Interviewer: The target is the putative catalytic core domain-containing protein of the NTP pyrophosphohydrolase MazG type, from Rothia: MLKNDDYVYDMRDDDYYPPHLVQKVADELRKFDELLEAGERDPQKIQARADEVTKNINTLADEFDEEDSEIETVARESIAETFYLILKEYGLEEDFDIEELIAERDW

The starting binder is a nanobody of 121 residues: EVQLVESGGRLVRTGGSLRLSCAASGFTFNESVMGWFRQAPGKEREVVAAIRIRIGMTWHADFVKGRFTISRDNAKNTVYLQMNSLKPEDTAVYYCAAPRFWFQLGEPDYWGQGTQVTVSS

Predicted complex (target, then binder):
Amino acid sequence: MLKNDDYVYDMRDDDYYPPHLVQKVADELRKFDELLEAGERDPQKIQARADEVTKNINTLADEFDEEDSEIETVARESIAETFYLILKEYGLEEDFDIEELIAERDW
Amino acid sequence: EVQLVESGGRLVRTGGSLRLSCAASGFTFNESVMGWFRQAPGKEREVVAAIRIRIGMTWHADFVKGRFTISRDNAKNTVYLQMNSLKPEDTAVYYCAAPRFWFQLGEPDYWGQGTQVTVSS
């Protein structure tokens, strides 16, 4: 599994993002990592977990807005890169297109 | 001065293979997104493939999936496009480019001069 600080690294490095909300995004991404760590390899189940995580991050966008922040270009790329790095940890990075994996995003 | 220099374009037969190279200089290669684009006569330029250099994350357009592979060599500041199972429809000028953002591939900051790929029947 990735280390906690490796989830959305570029968001953690940027004072624009409230740290407690960055951690909520990281905690959602860890759910995807945990599924793969547990040995799940069915593409439909992997996609379903990615959809769940993505939709939960969608709901966090309102919390960012309330604290004068936004899930935008830097955050979007950092979240996508985290999904990729998780897949790479388990040798799955060539089995999924990141843009299709997170297609349920509204950010 | 930023420079993107493509090479490797030539005439090949249908079913053939070709590798394009793009040597990049004048910017921080490791922090960039790099892509291959193509433009056929009378058509708009279209993105073929992209790579996030630092982490190796790639994307390929559906019309080339399984046939073309983008890759990089960070030591040489070079991006490649391996083109297999070539079709006459792949005939185009191929451009190396540097998009600013992964999610905005159609907005490159820098472009190469292009290299002609011609696929004969």

Where do they meet?

Designer: On a helical, largely acidic surface. The target offers Asp10, Glu77, Glu81 and Glu99, a hydrophobic patch of Tyr84, Leu85 and Ile98, and a stretch containing Thr73, Val74 and Arg76. The binder reaches these mainly through its CDR2 and CDR3 loops. Numbering is sequential along each chain and follows no antibody scheme. Every structure and every gain or loss in binding here is a computed prediction, unconfirmed by measurement.

Interviewer: Each design is compared with the best so far, which we call the parent. What happens with the swap Met57Ile in the binder's CDR2?

Designer: Met57 rests against the target's Tyr84 and Ile98. The design is far inferior by the score, and it has no reliable predicted placement on the target. Isoleucine is also hydrophobic, but it branches near the backbone and may not fit where a slender, flexible methionine does.

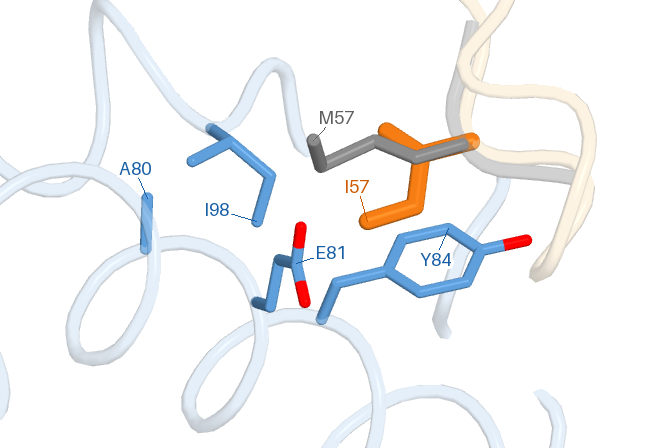
Met57Ile is laid onto the parent's pose, with the old side chain gray, the new one orange, and target residues including Tyr84 and Ile98 blue. These views use one predicted model apiece and draw its polar contacts as dashes; some don't hold up in repeat predictions, and the text doesn't count them.

Interviewer: What about Gly56Met together with Met57Glu?

Designer: The binder's Gly56 only grazes the target's Tyr84, beside Met57's contact. This pair is also far inferior, with no convincing bound arrangement. A charge on a hydrophobic patch could be costly, as could a side chain where glycine has none, but the two effects can't be separated.

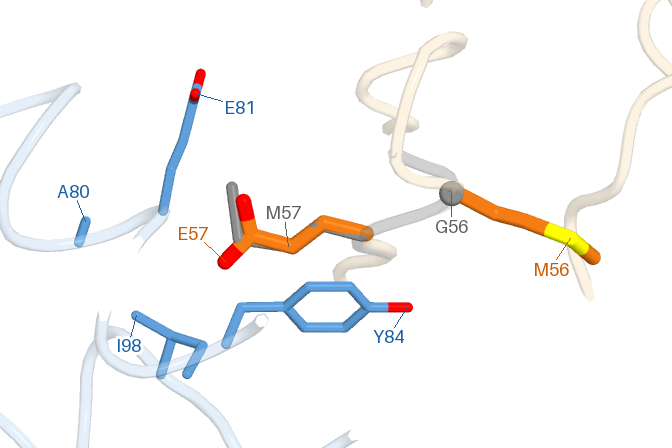
Gly56Met and Met57Glu are overlaid on the parent's pose near target Tyr84 and Ile98.

Interviewer: And Met57Trp with Phe103Asp?

Designer: Besides the Met57 contact, this alters CDR3, where Phe103 lies against the target's Arg76, Glu77, Ala80, Glu99 and Arg105. By the score it is far inferior, and its docking is uncertain. Tryptophan may be too bulky, or aspartate may give up too much packing.

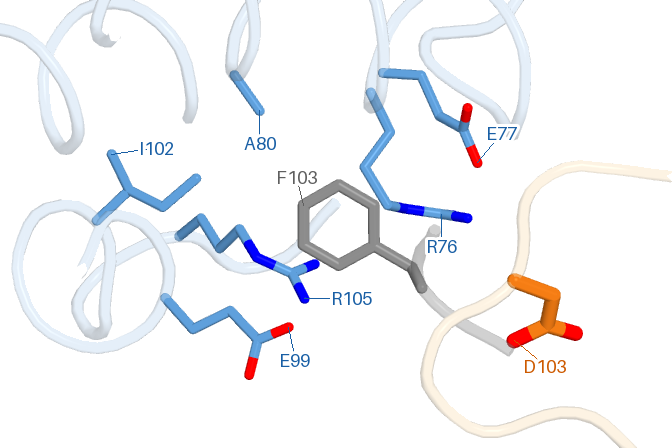
Phe103Asp is set on the parent's pose among target residues including Arg76, Glu77 and Glu99.

Interviewer: Suppose both swaps are in CDR3, Phe101Met and Phe103Asn?

Designer: Phe101 leans on the target's Thr73 and Glu77, next to the surface Phe103 covers. The result is inferior by a wide margin, and no trustworthy complex emerges. Removing both rings plausibly strips away much of the loop's contact, though neither swap can be blamed individually.

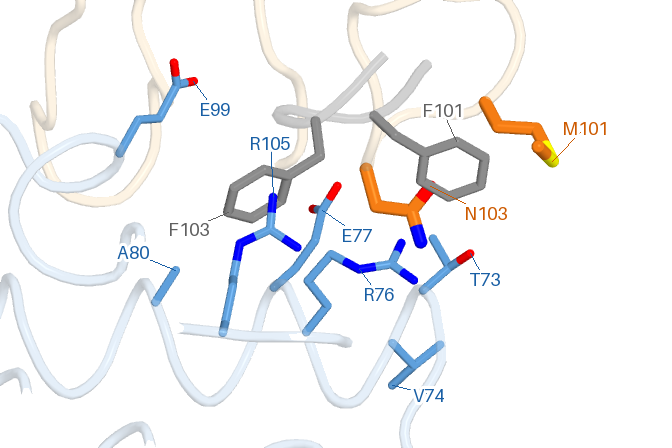
Phe101Met and Phe103Asn appear on the parent's pose near target Thr73, Arg76 and Glu77.

Interviewer: How does Phe101Gly do alone?

Designer: It removes the ring that meets the target's Thr73 and Glu77, and the score stays about level. Glycine just brushes Glu77, so the ring seems to contribute little in this setting. The parent stays as it is.

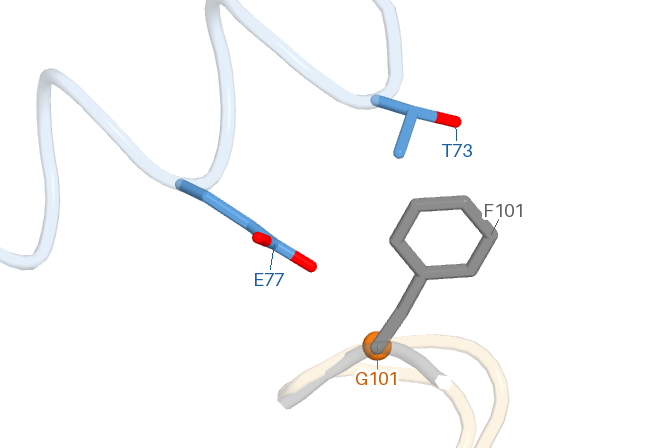
Phe101Gly is shown beside target Thr73 and Glu77.

Interviewer: Back in CDR2, what does Met57Val do?

Designer: It shortens the side chain that reaches the target's Tyr84 and Ile98. The score puts it far inferior to the parent, and its position on the target is unresolved. As with isoleucine, being hydrophobic appears insufficient without methionine's reach and shape.

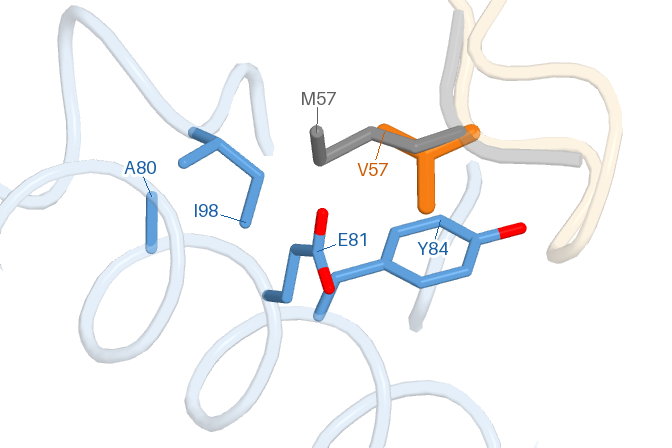
Met57Val is placed on the parent's pose facing target Tyr84 and Ile98.

Interviewer: And Trp102Lys in CDR3?

Designer: Trp102 makes a backbone hydrogen bond to the target's Glu77 and another hydrogen bond to Glu99. The lysine design is inferior and lacks a dependable pose. A positive charge might seem suited to those acids, but the loop may need a ring here to hold its shape.

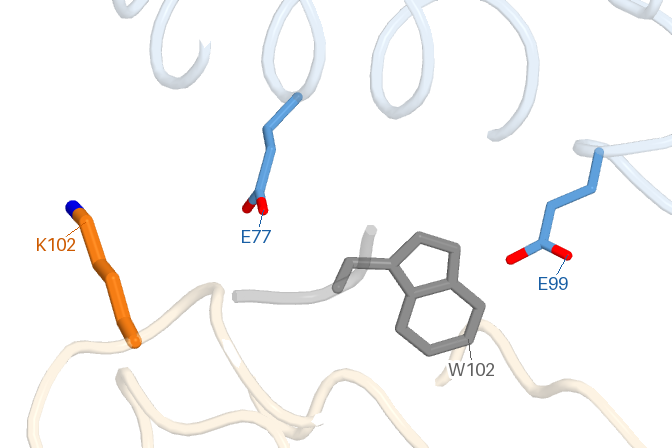
Trp102Lys is laid onto the parent's pose beside target Glu77 and Glu99.

Interviewer: What does Ile55Ala do?

Designer: Ile55, in CDR2, sits against the target's Glu81 and Tyr84. This design is superior by the score and becomes the parent. Alanine keeps both contacts, adds Leu85 and makes a backbone hydrogen bond to Lys88. The binder's Arg52 also gains a salt bridge to the target's Asp10. Against that, binder Phe103 loses target Arg105, and binder Arg72 comes near the like-charged target Lys88. The smaller side chain may let the loop settle differently.

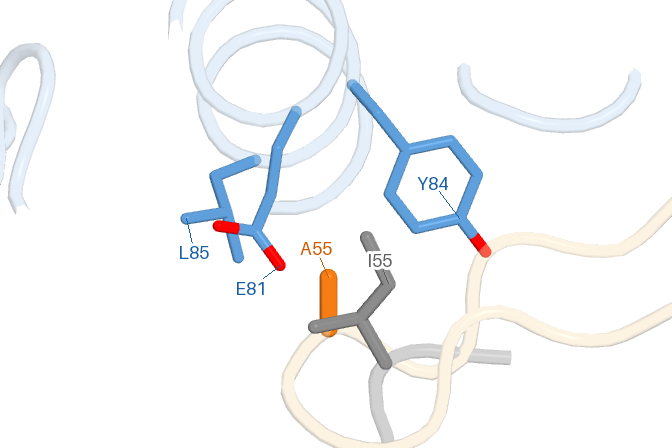
Ile55Ala is shown with target Glu81, Tyr84 and Leu85.

Interviewer: With Ala55 in place, what about Arg52Gly?

Designer: Arg52, in CDR2, forms salt bridges with the target's Asp10, Glu77 and Glu81. Without it the design is far inferior and can't be placed with confidence. The arginine probably anchors the loop to this acidic cluster, and glycine offers neither charge nor reach.

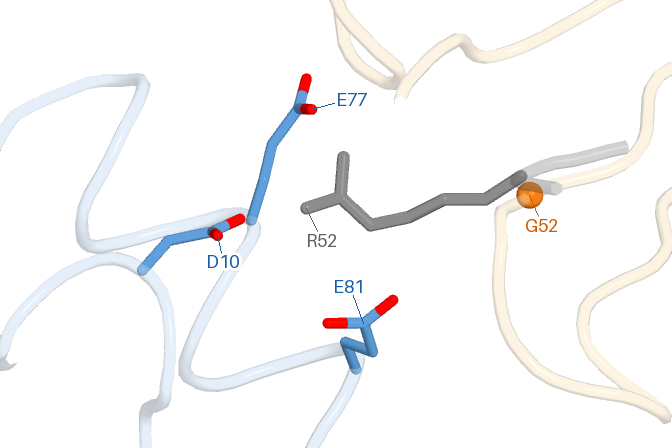
Arg52Gly is overlaid on the parent's pose with target Asp10, Glu77 and Glu81.

Interviewer: How do Met57Ile, Phe101Tyr and Phe103Asn fare together?

Designer: They alter the contacts with the target's Tyr84 and Ile98 and with the surface around Thr73, Arg76 and Glu77. The combination is far inferior, with no clear binding geometry. Met57Ile alone does similar damage in the starting binder, so this says little about the other two swaps.

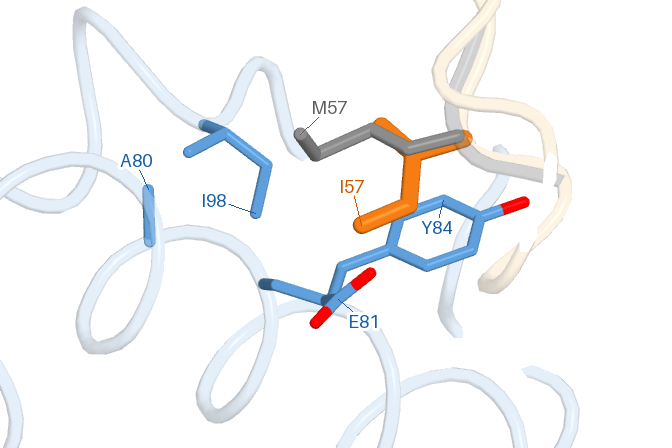
Met57Ile is drawn on the parent's pose near target Glu81, Tyr84 and Ile98.

Interviewer: And Met57Tyr by itself?

Designer: That puts a ring where methionine meets the target's Tyr84 and Ile98. It comes out far inferior by the score, and the model settles on no firm placement. A broad, rigid side chain may be unable to follow the contour that methionine does.

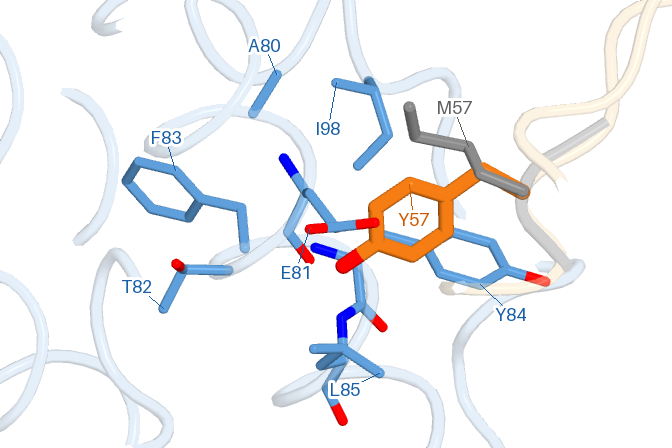
Met57Tyr is set on the parent's pose amid target residues including Tyr84, Leu85 and Ile98.

Interviewer: What happens with Pro99Ala and Phe103Glu in CDR3?

Designer: The binder's Pro99 has no lasting contact with the target, while Phe103 covers the target's Arg76, Glu77, Ala80 and Glu99. The pair is superior, and both swaps carry forward. Glu103 keeps a backbone hydrogen bond to Glu77 and now touches and hydrogen-bonds to Thr73, while binder Phe101 picks up target Val74.

There are apparent costs. Binder Arg52 loses its salt bridge to target Glu77, Arg54 loses one to Asp10, and Gly56 loses a backbone hydrogen bond to Tyr84. Binder Glu31 also nears the like-charged target Asp13. CDR3 seems to reseat toward Thr73, which could reflect the glutamate, the freedom gained by removing proline, or both.

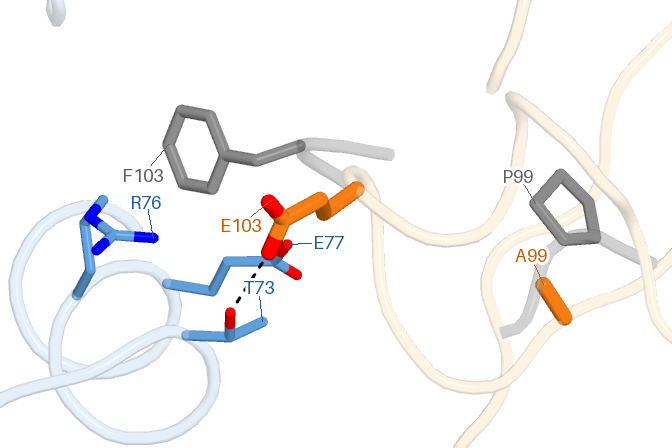
Phe103Glu and Pro99Ala are shown with target Thr73, Arg76 and Glu77, the old binder laid onto the new pose.

Interviewer: On that parent, what does Arg54Val do?

Designer: Arg54, in CDR2, lies against the target's Tyr9 and pairs with Glu81. Valine leaves the design far inferior, without a credible pose. It is short and neutral, so it probably can replace neither interaction.

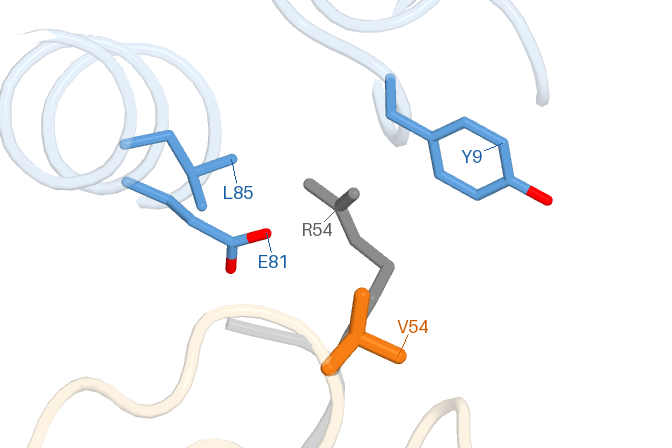
Arg54Val is placed on the parent's pose near target Tyr9, Glu81 and Leu85.

Interviewer: What about Ala55Ile, Phe101Tyr and Trp102Phe in one design?

Designer: Ala55 touches the target's Glu81, Tyr84 and Leu85, Phe101 touches Val74 and Glu77, and Trp102 rests on Glu77. By the score this design is superior, so it is the new parent. Ile55 and Phe102 keep their predecessors' contacts, including the backbone hydrogen bonds, and Tyr101 adds Thr73. Binder Met57 gains target Glu81, and binder Glu31 is no longer close to target Asp13, although binder Glu103 now nears the like-charged target Glu77.

Somewhat broader packing may explain the gain, but no single swap earns the credit. Alanine is superior to isoleucine at 55 in the starting binder, so either that preference depends on context or the CDR3 swaps outweigh it.

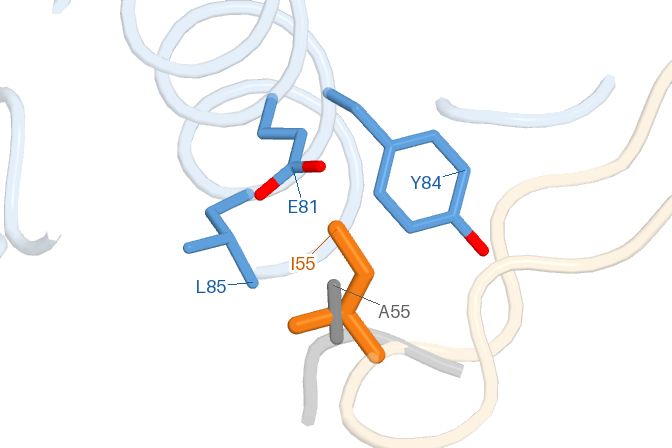
Ala55Ile is shown against target Glu81, Tyr84 and Leu85.

Interviewer: And Arg52His, Ile55Phe and Phe102Glu?

Designer: Arg52 bridges to the target's Asp10 and Glu81, Ile55 sits on Glu81, Tyr84 and Leu85, and Phe102 lies on Glu77. This one is far inferior, and where it sits is uncertain. Any of the three could hurt: histidine is mostly neutral, phenylalanine may crowd the patch, and glutamate would face another acid.

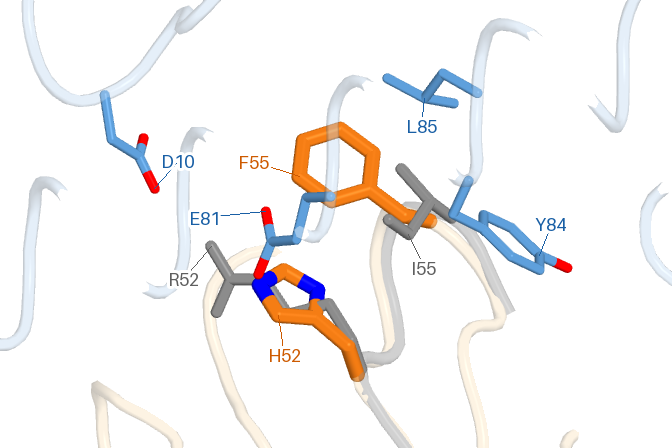
Ile55Phe and Arg52His are overlaid on the parent's pose with target Asp10, Glu81, Tyr84 and Leu85.

Interviewer: How does Met57Tyr do on the current parent?

Designer: Here Met57 contacts the target's Glu81, Tyr84 and Ile98. Tyrosine is inferior by the score. It still reaches Tyr84 and Ile98, but both it and the binder's Arg52 lose their packing against Glu81, which suggests that the ring disturbs the fit of CDR2.

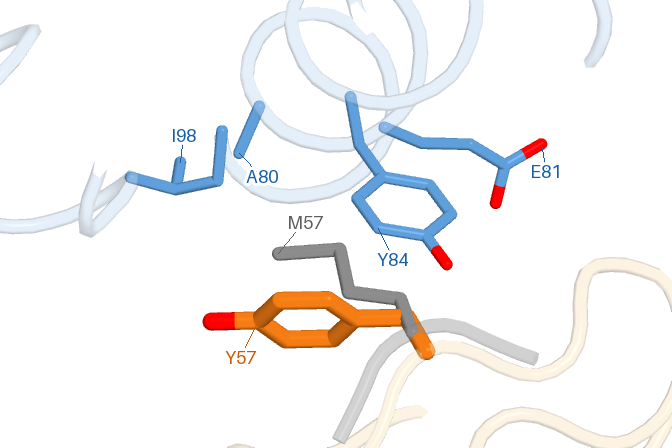
Met57Tyr is shown with target Ala80, Glu81, Tyr84 and Ile98.

Interviewer: What does Glu103Gln do?

Designer: In this parent, Glu103 has a salt bridge to the target's Arg76 as well as its hydrogen bonds to Thr73 and Glu77. The glutamine design is far inferior. The hydrogen bonds survive, but the salt bridge goes, and binder Tyr101 loses Thr73. Since the two side chains are nearly the same shape, the charge is probably what matters.

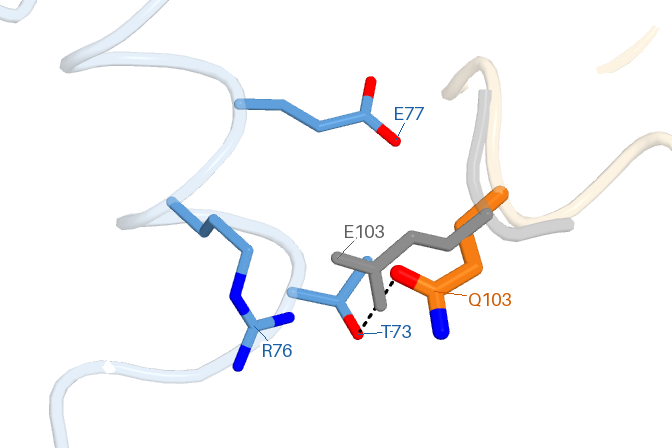
Glu103Gln is shown beside target Thr73, Arg76 and Glu77.

Interviewer: And Glu103Lys?

Designer: That reverses the charge that pairs with the target's Arg76 and lies near Glu77. It too is inferior by a large margin. Lysine still touches Thr73 and keeps the backbone bond to Glu77, but it loses the hydrogen bond to Thr73 and puts a positive charge by Arg76. This position seems to answer to Arg76 more than to the nearby acid.

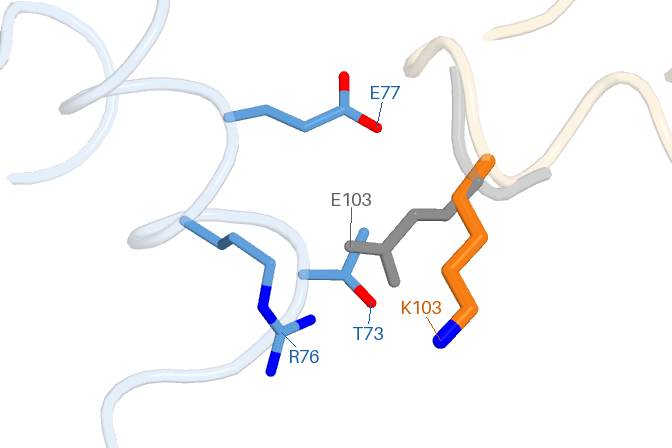
Glu103Lys is drawn with target Thr73, Arg76 and Glu77.

Interviewer: What about its neighbour, with Gln104Glu?

Designer: Gln104, in CDR3, makes no consistent contact with the target. The swap is superior by the score and is kept. Glu104 makes none either, so the contacts don't explain the gain.

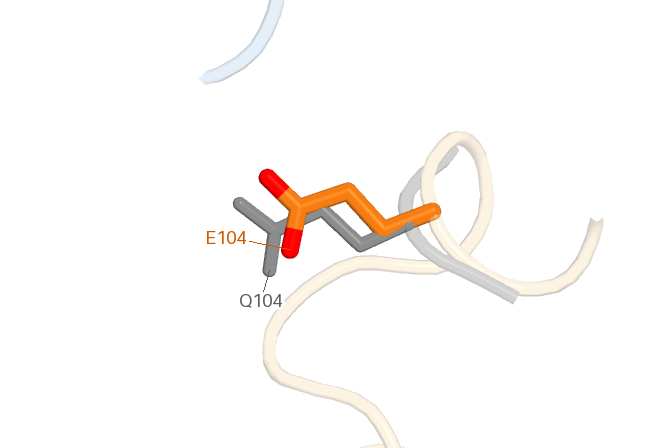
Gln104Glu is shown with no target residue close enough to draw.

Interviewer: Which design is best overall?

Designer: That one, with this sequence: EVQLVESGGRLVRTGGSLRLSCAASGFTFNESVMGWFRQAPGKEREVVAAIRIRIGMTWHADFVKGRFTISRDNAKNTVYLQMNSLKPEDTAVYYCAAARYFEELGEPDYWGQGTQVTVSS

It differs from the start by Pro99Ala, Phe101Tyr, Trp102Phe, Phe103Glu and Gln104Glu, with position 55 back at isoleucine. It is far superior to the start by the score, and its predicted interface is moderately confident.

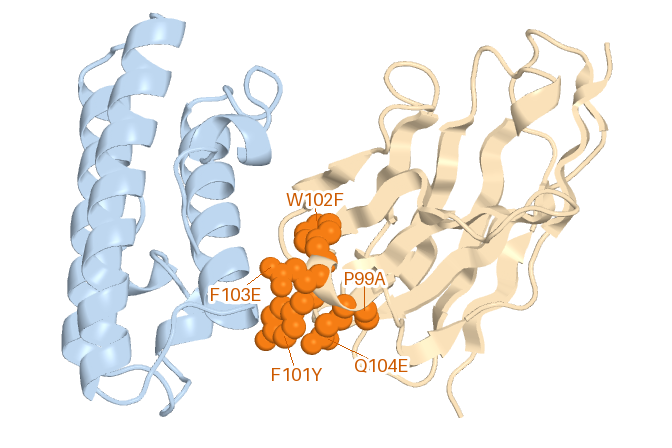
The whole final complex is shown with the target pale blue, the binder pale orange, and side chains that differ from the start as orange spheres.

Interviewer: So what does this target want from a binder?

Designer: In CDR2, the predictions favor arginines at 52 and 54, both pairing with the target's Glu81, with Arg52 also reaching Asp10 and Arg54 resting on Tyr9. They favor alanine or isoleucine at 55, against the target's Tyr84 and Leu85, and flexible methionine at 57, against Tyr84 and Ile98. Between them, Gly56 makes a backbone hydrogen bond to Tyr84.

In CDR3, they favor an aromatic residue at 102 over the target's Glu77 and glutamate at 103 for Thr73 and Arg76. Tyrosine at 101 fits along Thr73, Val74 and Glu77, though a ring there is dispensable in the starting binder. Ala99 and Glu104 belong to the best design without steady contacts of their own.

They disfavor removing either arginine, putting branched or aromatic side chains at 57, placing lysine at 102, and neutralizing or reversing the charge of Glu103. Although the site is largely acidic, predicted binding is best when each charge suits its immediate partner.